The surface this binder covers is made mostly of loops, with a little helix and strand alongside. It belongs to a lipocalin-like domain-containing protein from Flavobacterium circumlabens, and the sequence used here may be just one domain of it.

Target: MDTSKENPLNGKWNWVSSTGGFIGSTLTPASEKKTMTIEISNSTIKKYENGNLLSENTFSIKNQNSIYGDNKKMIVIENMPSQSFEIKDNKLYLNDECHDCYQSEYIRIK

The binder is a nanobody (VHH) of 115 residues.

Starting design: QVQLQESGGGLVQAGGSLRLSCAVSGITVSLNAMYWYRQAPGKQRELVAIIHYDGRPEYADSAKGRFTISRDNTKNTVYLQMDNLKPEDTAVYYCNAQMNNDDYWGQGTQVTVSS

Co-folded model of the target and the binder:
Amino acid sequence: MDTSKENPLNGKWNWVSSTGGFIGSTLTPASEKKTMTIEISNSTIKKYENGNLLSENTFSIKNQNSIYGDNKKMIVIENMPSQSFEIKDNKLYLNDECHDCYQSEYIRIK
Amino acid sequence: QVQLQESGGGLVQAGGSLRLSCAVSGITVSLNAMYWYRQAPGKQRELVAIIHYDGRPEYADSAKGRFTISRDNTKNTVYLQMDNLKPEDTAVYYCNAQMNNDDYWGQGTQVTVSS
């Protein structure tokens, strides 16, 4: 059975903002003068910056303890830091697993 | 497995400069936030600078305008360039990395700034 219809991460996601850092900044496409898009298809995640492919990785989803709480759903890529995530309606929240790092919001597009 | 090794500390006159290095193994510096902390005797350890995985630096107020964090991804090494040093900068400086709930520290390198 193709599980792509059952994976809520599948789709294209535009970067809306990132909040955090040491000084508590909010970063946006306007402030950074760039766009970012994530495309997720089954177990593949592609990241784009200004329309250019930056990375393409195979990932898995695991429930793990996070610096943000126990038993969080995580995007795990071999040999890379994990990101915890939540999906609410048409928004995807991705959280870096490091202190004084960023929590990012994406919005689903088509 | 993960190892961070600082070097480049030493004795310097006020107004002088030092460049600290942190050689990293087991973690890829271009995929992680990397940190410099310092601790003076009798004081709490404090953050000095961060270089985020996208290369964006951030500085504590005490370091702004005088210190520059950078990295060399081919050598997997993080740097802290310290200019216009003051006696108040005297401390042990530590390199730090954080990945997946784990916290990794180097042994520290002593920086001593004399008047």

Every structure here is a model, and every gain, loss or tie in binding is computed rather than measured. Each trial mutates the incumbent, the best design so far. Numbering runs sequentially along each chain rather than following an antibody scheme, and mutations are always in the binder.

## Trial 1: L31Q

L31Q swaps a hydrophobic leucine in CDR1 for a polar glutamine. The starting design cannot be placed reliably on the target, so L31 has no known partners. Is L31Q expected to be affinity-enhancing or affinity-reducing?

Result: Expected to be neither. The placement remains uncertain, and the starting design stays the incumbent.

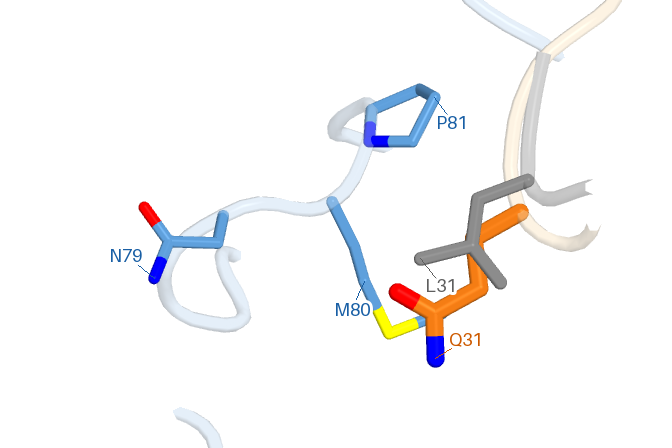
L31Q with target N79, M80 and P81; in all close-ups the old side chain is gray, the new one orange and the target's residues blue. Only one of the repeated predictions is pictured each time, with dashes for its possible hydrogen bonds; only those that persist from model to model count as bonds in the text.

## Trial 2: N32E/R56K

N32E adds a negative charge to CDR1, while R56K keeps the positive charge in CDR2 on a different side chain. Neither original residue has dependable contacts. Will the pair let the binder engage the target more strongly?

Result: No, less strongly, by prediction. The pair is dropped. There is still no trustworthy binding position, and the loss cannot be assigned to either mutation.

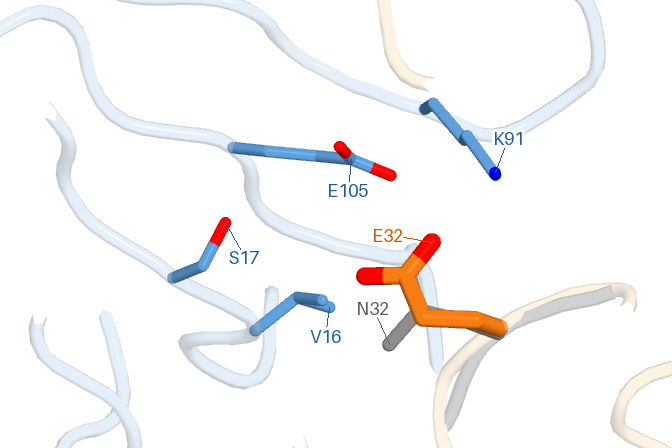
N32E with target V16, S17, K91 and E105, the old binder overlaid on the new pose.

## Trial 3: E58Y

E58Y replaces an acidic CDR2 residue, whose partners are unknown at this stage, with an aromatic one. Does the variant hold on to the target more tightly?

Result: Seemingly not; its predicted grip loosens. E58 stays, though the model is too uncertain to show why it does better.

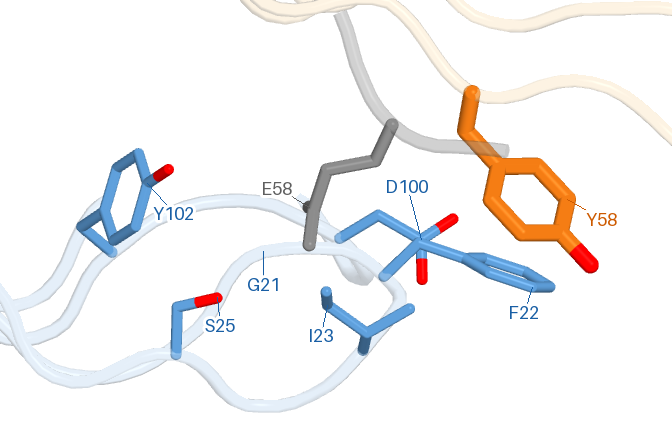
E58Y with target G21, F22, I23, S25, D100 and Y102.

## Trial 4: N32A

N32A trims the CDR1 asparagine, still without established contacts, to a methyl group. Is it expected to raise or lower affinity?

Result: Expected to do neither, and the incumbent stands. The amide seems dispensable in this design, whose position on the target remains unsettled.

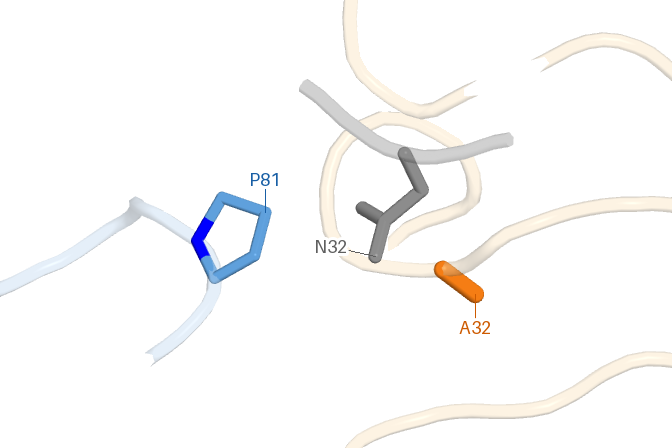
N32A with target P81.

## Trial 5: R56H

R56H puts a shorter, mostly neutral ring in place of the CDR2 arginine, which has no reliable partners to examine. Will it let the binder engage more strongly?

Result: No, the prediction is weaker engagement. R56 is retained. Lost reach or charge could matter, but there is no dependable interface in which to check.

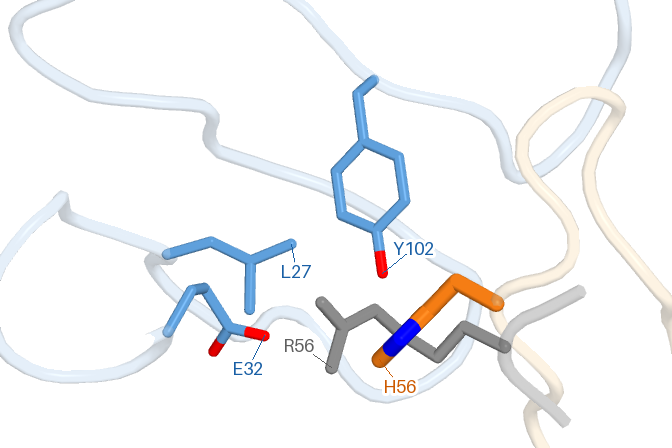
R56H with target L27, E32 and Y102.

## Trial 6: N32D

N32D makes the CDR1 asparagine acidic with almost no change in shape. Its contacts are still undefined. Does this variant hold on more tightly?

Result: Seemingly not; the modelled grip loosens, and N32 stays. Both variants with an acid here lose ground while alanine ties, so negative charge may be unwelcome. That is tentative, since N32E came with a second mutation and none of these poses is secure.

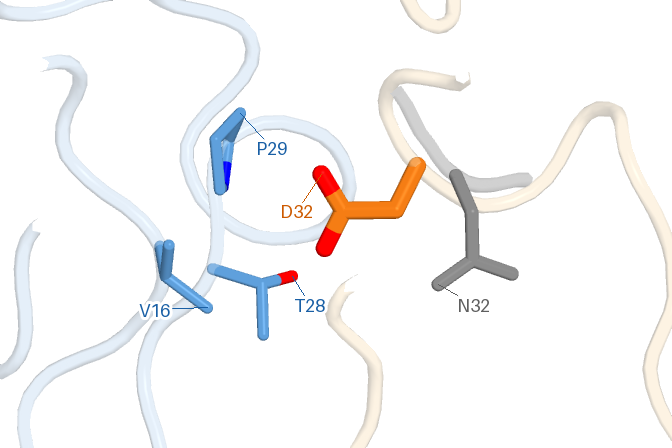
N32D with target V16, T28 and P29, the old binder overlaid on the new pose.

## Trial 7: Q98Y

Q98Y exchanges a flexible glutamine in CDR3, also without known partners, for a broad aromatic ring. Is it expected to enhance or reduce affinity?

Result: Expected to enhance it, by a large margin. This variant becomes the incumbent.

The binder now has a well-defined pose, with Y98 lying against target I67, E97, C98 and H99. The ring spans two separate stretches of target loop, and probably supplies an anchor that glutamine could not.

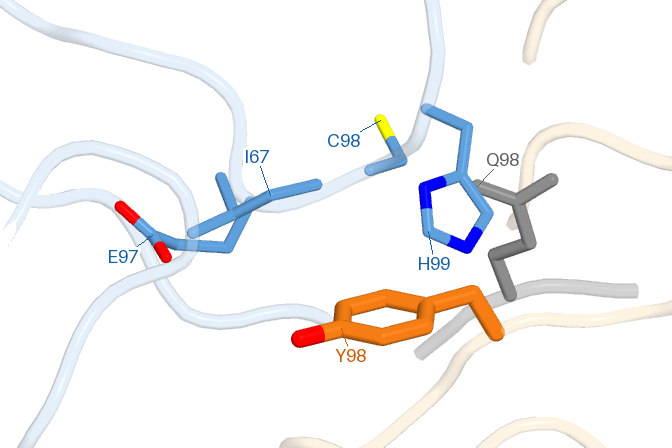
Q98Y with target I67, E97, C98 and H99.

## Trial 8: L31Y

In the incumbent, L31 of CDR1 rests against target M80. L31Y offers a larger, aromatic side chain there. Will it let the binder engage more strongly?

Result: Yes, more strongly in the prediction. Y31 is carried forward alongside Y98.

The tyrosine also meets M80, and the binder's M99 now reaches that residue too. Aromatic rings pair well with methionine, so the gain plausibly comes from enclosing M80 more snugly between CDR1 and CDR3.

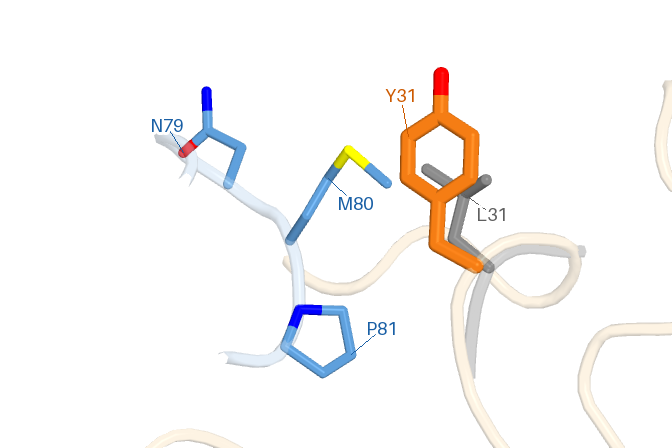
L31Y with target N79, M80 and P81.

## Trial 9: M99I

The binder's M99, in CDR3, sits against target N79 and M80. M99I keeps it hydrophobic but makes it shorter and branched. Does the variant hold on more tightly?

Result: Seemingly not; its predicted grip loosens sharply. The mutation is discarded.

I99 makes no lasting contact with the target. Greasiness alone is apparently insufficient, and methionine's length and flexibility are likely what let it reach this loop.

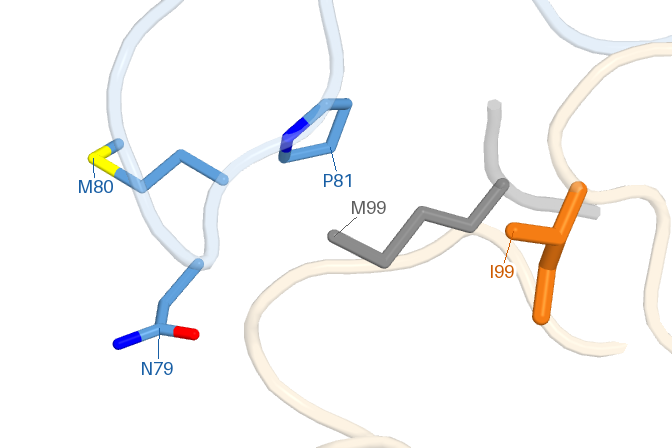
M99I with target N79, M80 and P81.

## Trial 10: Y53H/D54S

These CDR2 neighbours lie at the fringe of the interface, where Y53 grazes target D96 and D54 grazes target K34. The mutations shrink the ring and remove the acid. Is Y53H/D54S expected to be affinity-enhancing or affinity-reducing?

Result: Expected to be enhancing. Both mutations join the incumbent.

H53 still only brushes D96, and S54 has no persistent partner. The new contacts appear elsewhere: the binder's R56 hydrogen-bonds to target Y102, and its M99 meets target P81. The pair may let the binder settle better, but neither mutation can be credited individually.

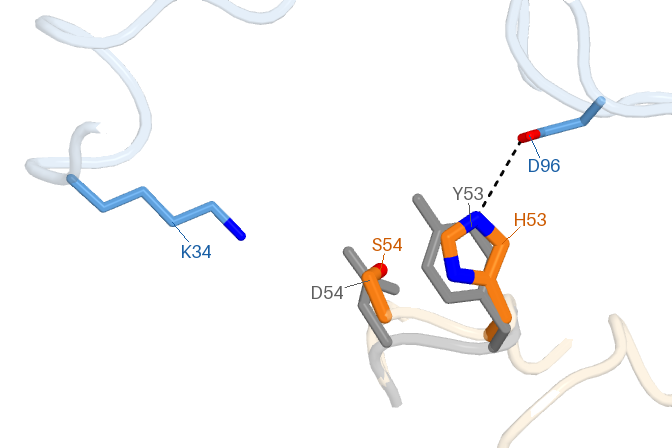
Y53H/D54S with target K34 and D96.

## Trial 11: H52M/R56L

In CDR2, H52 lies against target C101 and Y102. R56 leans on target L27, forms a salt bridge with E32 and hydrogen-bonds to Y102. H52M/R56L makes both positions hydrophobic. Will it let the binder engage more strongly?

Result: No, far less strongly, as modelled. Neither mutation is kept.

M52 retains histidine's partners, but L56 keeps only a nonpolar contact with Y102. The binder's E58 gains a hydrogen bond and packing with Y102 while losing target G21, F22 and I23, and its Y31 picks up N79. Losing arginine's polar bonds is a plausible cause, although this trial cannot separate the two mutations.

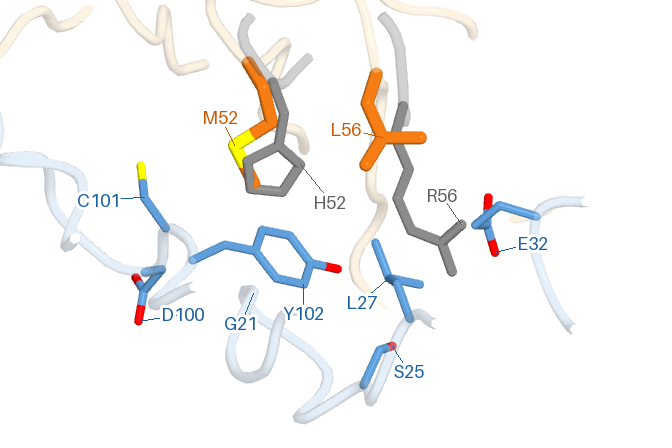
H52M/R56L with target G21, S25, L27, E32, D100, C101 and Y102.

## Trial 12: Y35N

Y35, at the end of CDR1, presses against target H99 and hydrogen-bonds to its backbone. Y35N substitutes a much shorter polar group. Does this variant hold on more tightly?

Result: Seemingly not; the computed grip weakens, so Y35 stays.

Asparagine appears too short to reach H99 and finds no other stable partner. The binder's I50 also loses target F22 and its M99 loses N79, suggesting that the tyrosine helps seat the wider interface.

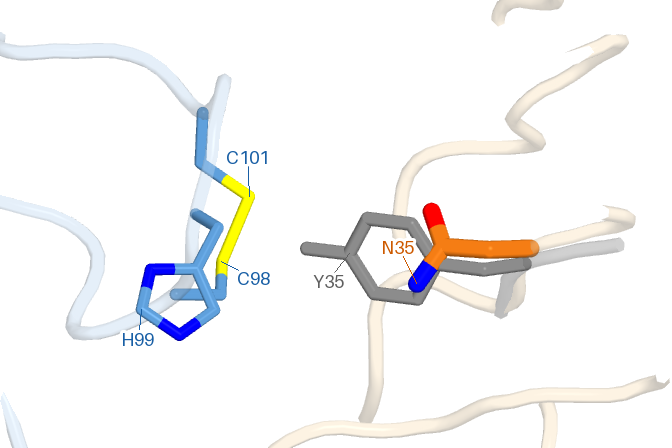
Y35N with target C98, H99 and C101.

## Trial 13: R56F

R56F places an uncharged ring where the CDR2 arginine meets target L27, E32 and Y102. Is it expected to raise or lower affinity?

Result: Expected to lower it. The incumbent is unchanged.

F56 fits against L27 and Y102 but forms neither the salt bridge nor the hydrogen bond. With only one position changed, this is cleaner evidence that nonpolar contact does not make up for arginine's polar bonds.

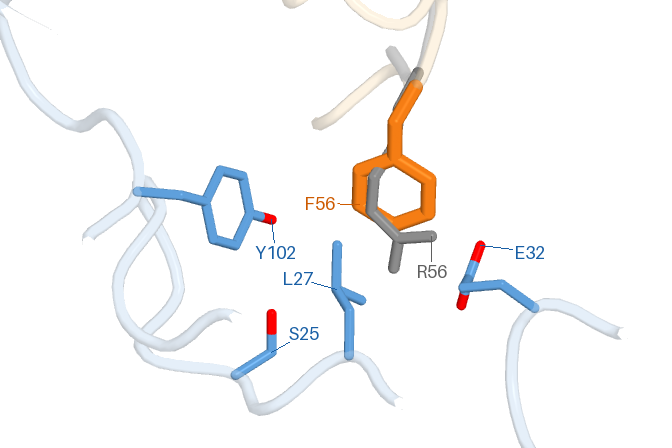
R56F with target S25, L27, E32 and Y102.

## Trial 14: Y35R

Y35R replaces the CDR1 tyrosine, which both touches and hydrogen-bonds to target H99, with a long, positively charged donor. Will it let the binder engage more strongly?

Result: No, weaker engagement is predicted, and Y35 is kept.

R35 preserves the backbone hydrogen bond but not the close fit against H99. The binder's A33 loses target C98 and its M99 loses N79, although E58 gains a hydrogen bond to Y102. Taken with Y35N, this suggests that the ring matters as well as the reach.

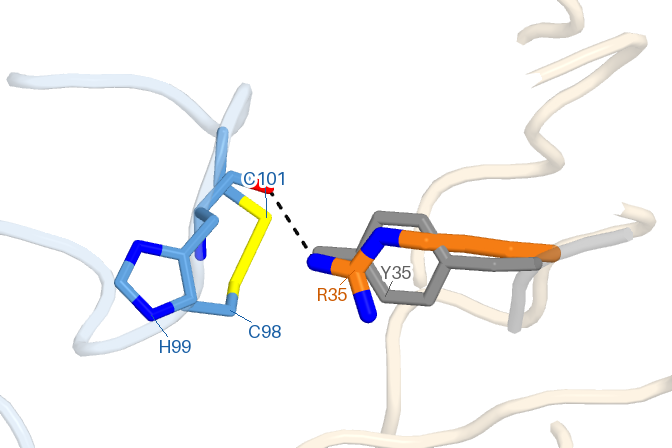
Y35R with target C98, H99 and C101.

## Trial 15: Y31Q/N100S

Y31 in CDR1 contacts target M80, while N100 in CDR3 hydrogen-bonds to the side chain and backbone of target S82. Y31Q/N100S makes both smaller and keeps them capable of hydrogen bonding. Does the variant hold on more tightly?

Result: Seemingly not; its predicted grip is far looser. The pair is rejected.

Q31 still touches M80, but S100 no longer holds S82, and the binder's M99 loses N79, M80 and P81. The two original residues may help support M99 against that loop, though their shares in the loss are unknown.

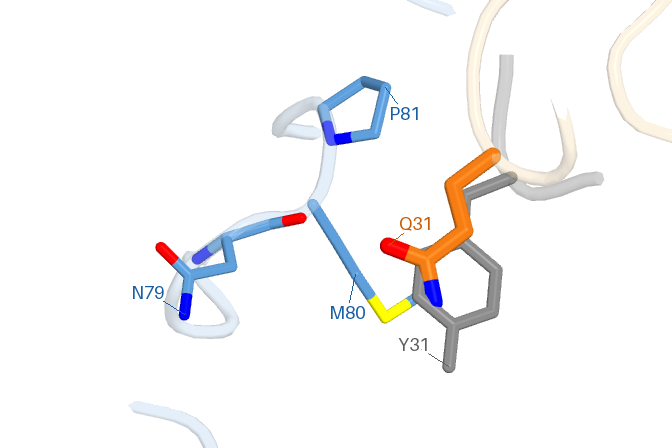
Y31Q with target N79, M80 and P81.

## Trial 16: R56W

R56W brings the largest aromatic side chain to the CDR2 position that links target L27, E32 and Y102. Is it expected to be affinity-enhancing or affinity-reducing?

Result: Expected to be reducing. R56 remains.

W56 merely skims Y102, and the binder's M99 loses P81. Histidine, phenylalanine and tryptophan have each fallen short here, which fits a site that favors a long, flexible, positively charged residue over a ring.

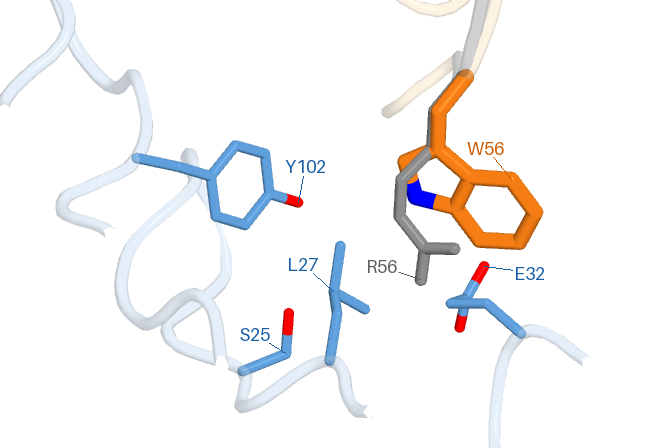
R56W with target S25, L27, E32 and Y102.

## Trial 17: H52Y

H52Y lengthens the CDR2 aromatic residue that rests on target C101 and Y102, and gives it a hydroxyl tip. Will it let the binder engage more strongly?

Result: Yes, stronger engagement is predicted. This variant is the new incumbent.

Y52 keeps both contacts and adds hydrogen bonds to the backbones of target F22 and D100. The binder's E58 trades its packing with G21 and F22 for packing with I23 and a hydrogen bond to Y102. Tyrosine's likely advantage is that it bridges two target loops, which neither histidine nor methionine did.

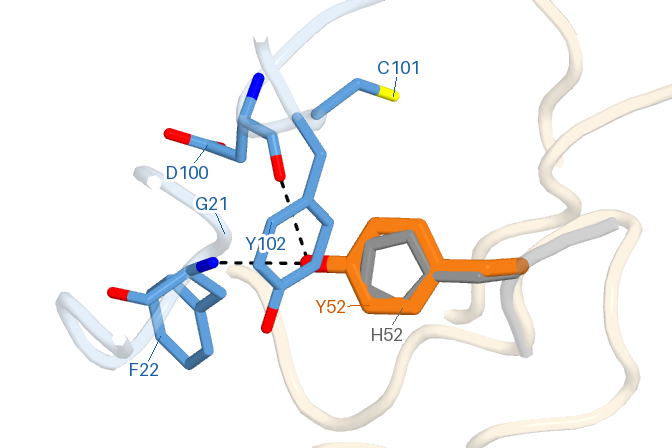
H52Y with target G21, F22, D100, C101 and Y102.

## Trial 18: N100Q

In this incumbent, N100 of CDR3 has only a glancing contact with target S82. N100Q extends its amide by one carbon. Does the variant hold on more tightly?

Result: Seemingly not; the predicted grip stays similar, and N100 is retained.

Q100 brushes target I77, N79 and M80 instead. Exchanging one marginal contact for others probably makes little difference.

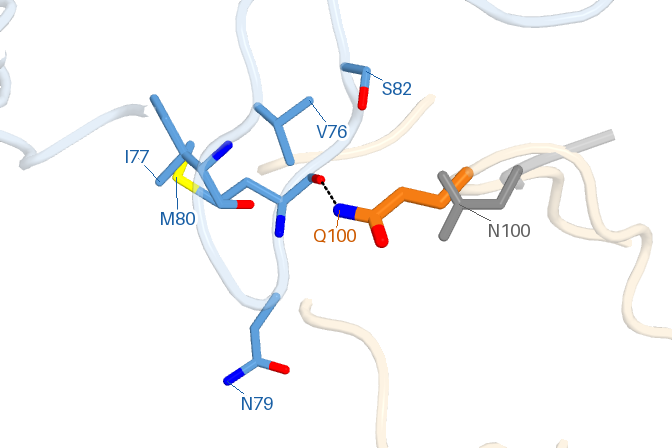
N100Q with target V76, I77, N79, M80 and S82.

## Trial 19: H53W/Y98L

H53 in CDR2 just reaches target D96, and Y98 in CDR3 covers target I67, E97, C98 and H99. H53W/Y98L enlarges the first ring and replaces the second with a branched aliphatic chain. Is it expected to enhance or reduce affinity?

Result: Expected to reduce it greatly. The incumbent stands.

W53 only skims P81 and D96, while L98 keeps C98 and H99 but misses I67 and E97. The binder's M99 also loses M80, and its N101 loses a hydrogen bond to the backbone of target N65. Given trial 7, removing Y98 is the likelier cause, but W53 may contribute.

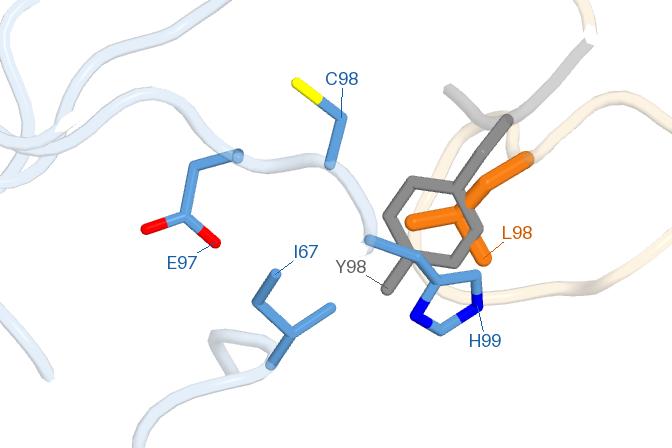
Y98L with target I67, E97, C98 and H99.

## The final design

The best design overall comes from trial 17 and carries L31Y/H52Y/Y53H/D54S/Q98Y. Its modelled interface is confident, and it is predicted to bind far better than the starting design.

Final design: QVQLQESGGGLVQAGGSLRLSCAVSGITVSYNAMYWYRQAPGKQRELVAIIYHSGRPEYADSAKGRFTISRDNTKNTVYLQMDNLKPEDTAVYYCNAYMNNDDYWGQGTQVTVSS

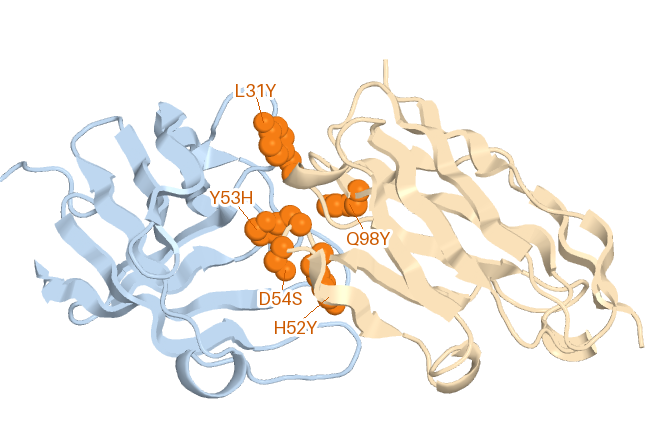
The final complex, with the target pale blue, the binder pale orange and the side chains that differ from the start as orange spheres.

## What this target wants

The predictions favor tyrosines at four binder positions. Y98, which brings the largest gain, spans target I67 and E97 to H99. Y35 offers target H99 both a ring and a backbone hydrogen bond. Y52 rests on C101 and Y102 while bonding to the backbones of F22 and D100, and Y31 lies against M80.

They also favor long, flexible side chains at two positions: methionine at 99, to reach target N79 and M80, and arginine at 56, to touch L27, pair with E32 and hydrogen-bond to Y102. The binder's E58, which bonds to Y102 and the backbones of F22 and I23, is worth keeping. H53 and S54 help as a pair, and position 100 accepts asparagine or glutamine.

Other binder contacts in the final model were not varied. L47, I50 and A60 give target F22 nonpolar surroundings, A33 meets C98, and N101 and D103 hydrogen-bond to the N65 backbone and H99, respectively.

The predictions argue against trading R56 for a ring, swapping M99 for the shorter, branched isoleucine, or giving up the aromatic rings at 35 and, probably, 98. More tentatively, they discourage an acid at binder position 32, which ends up against target P81.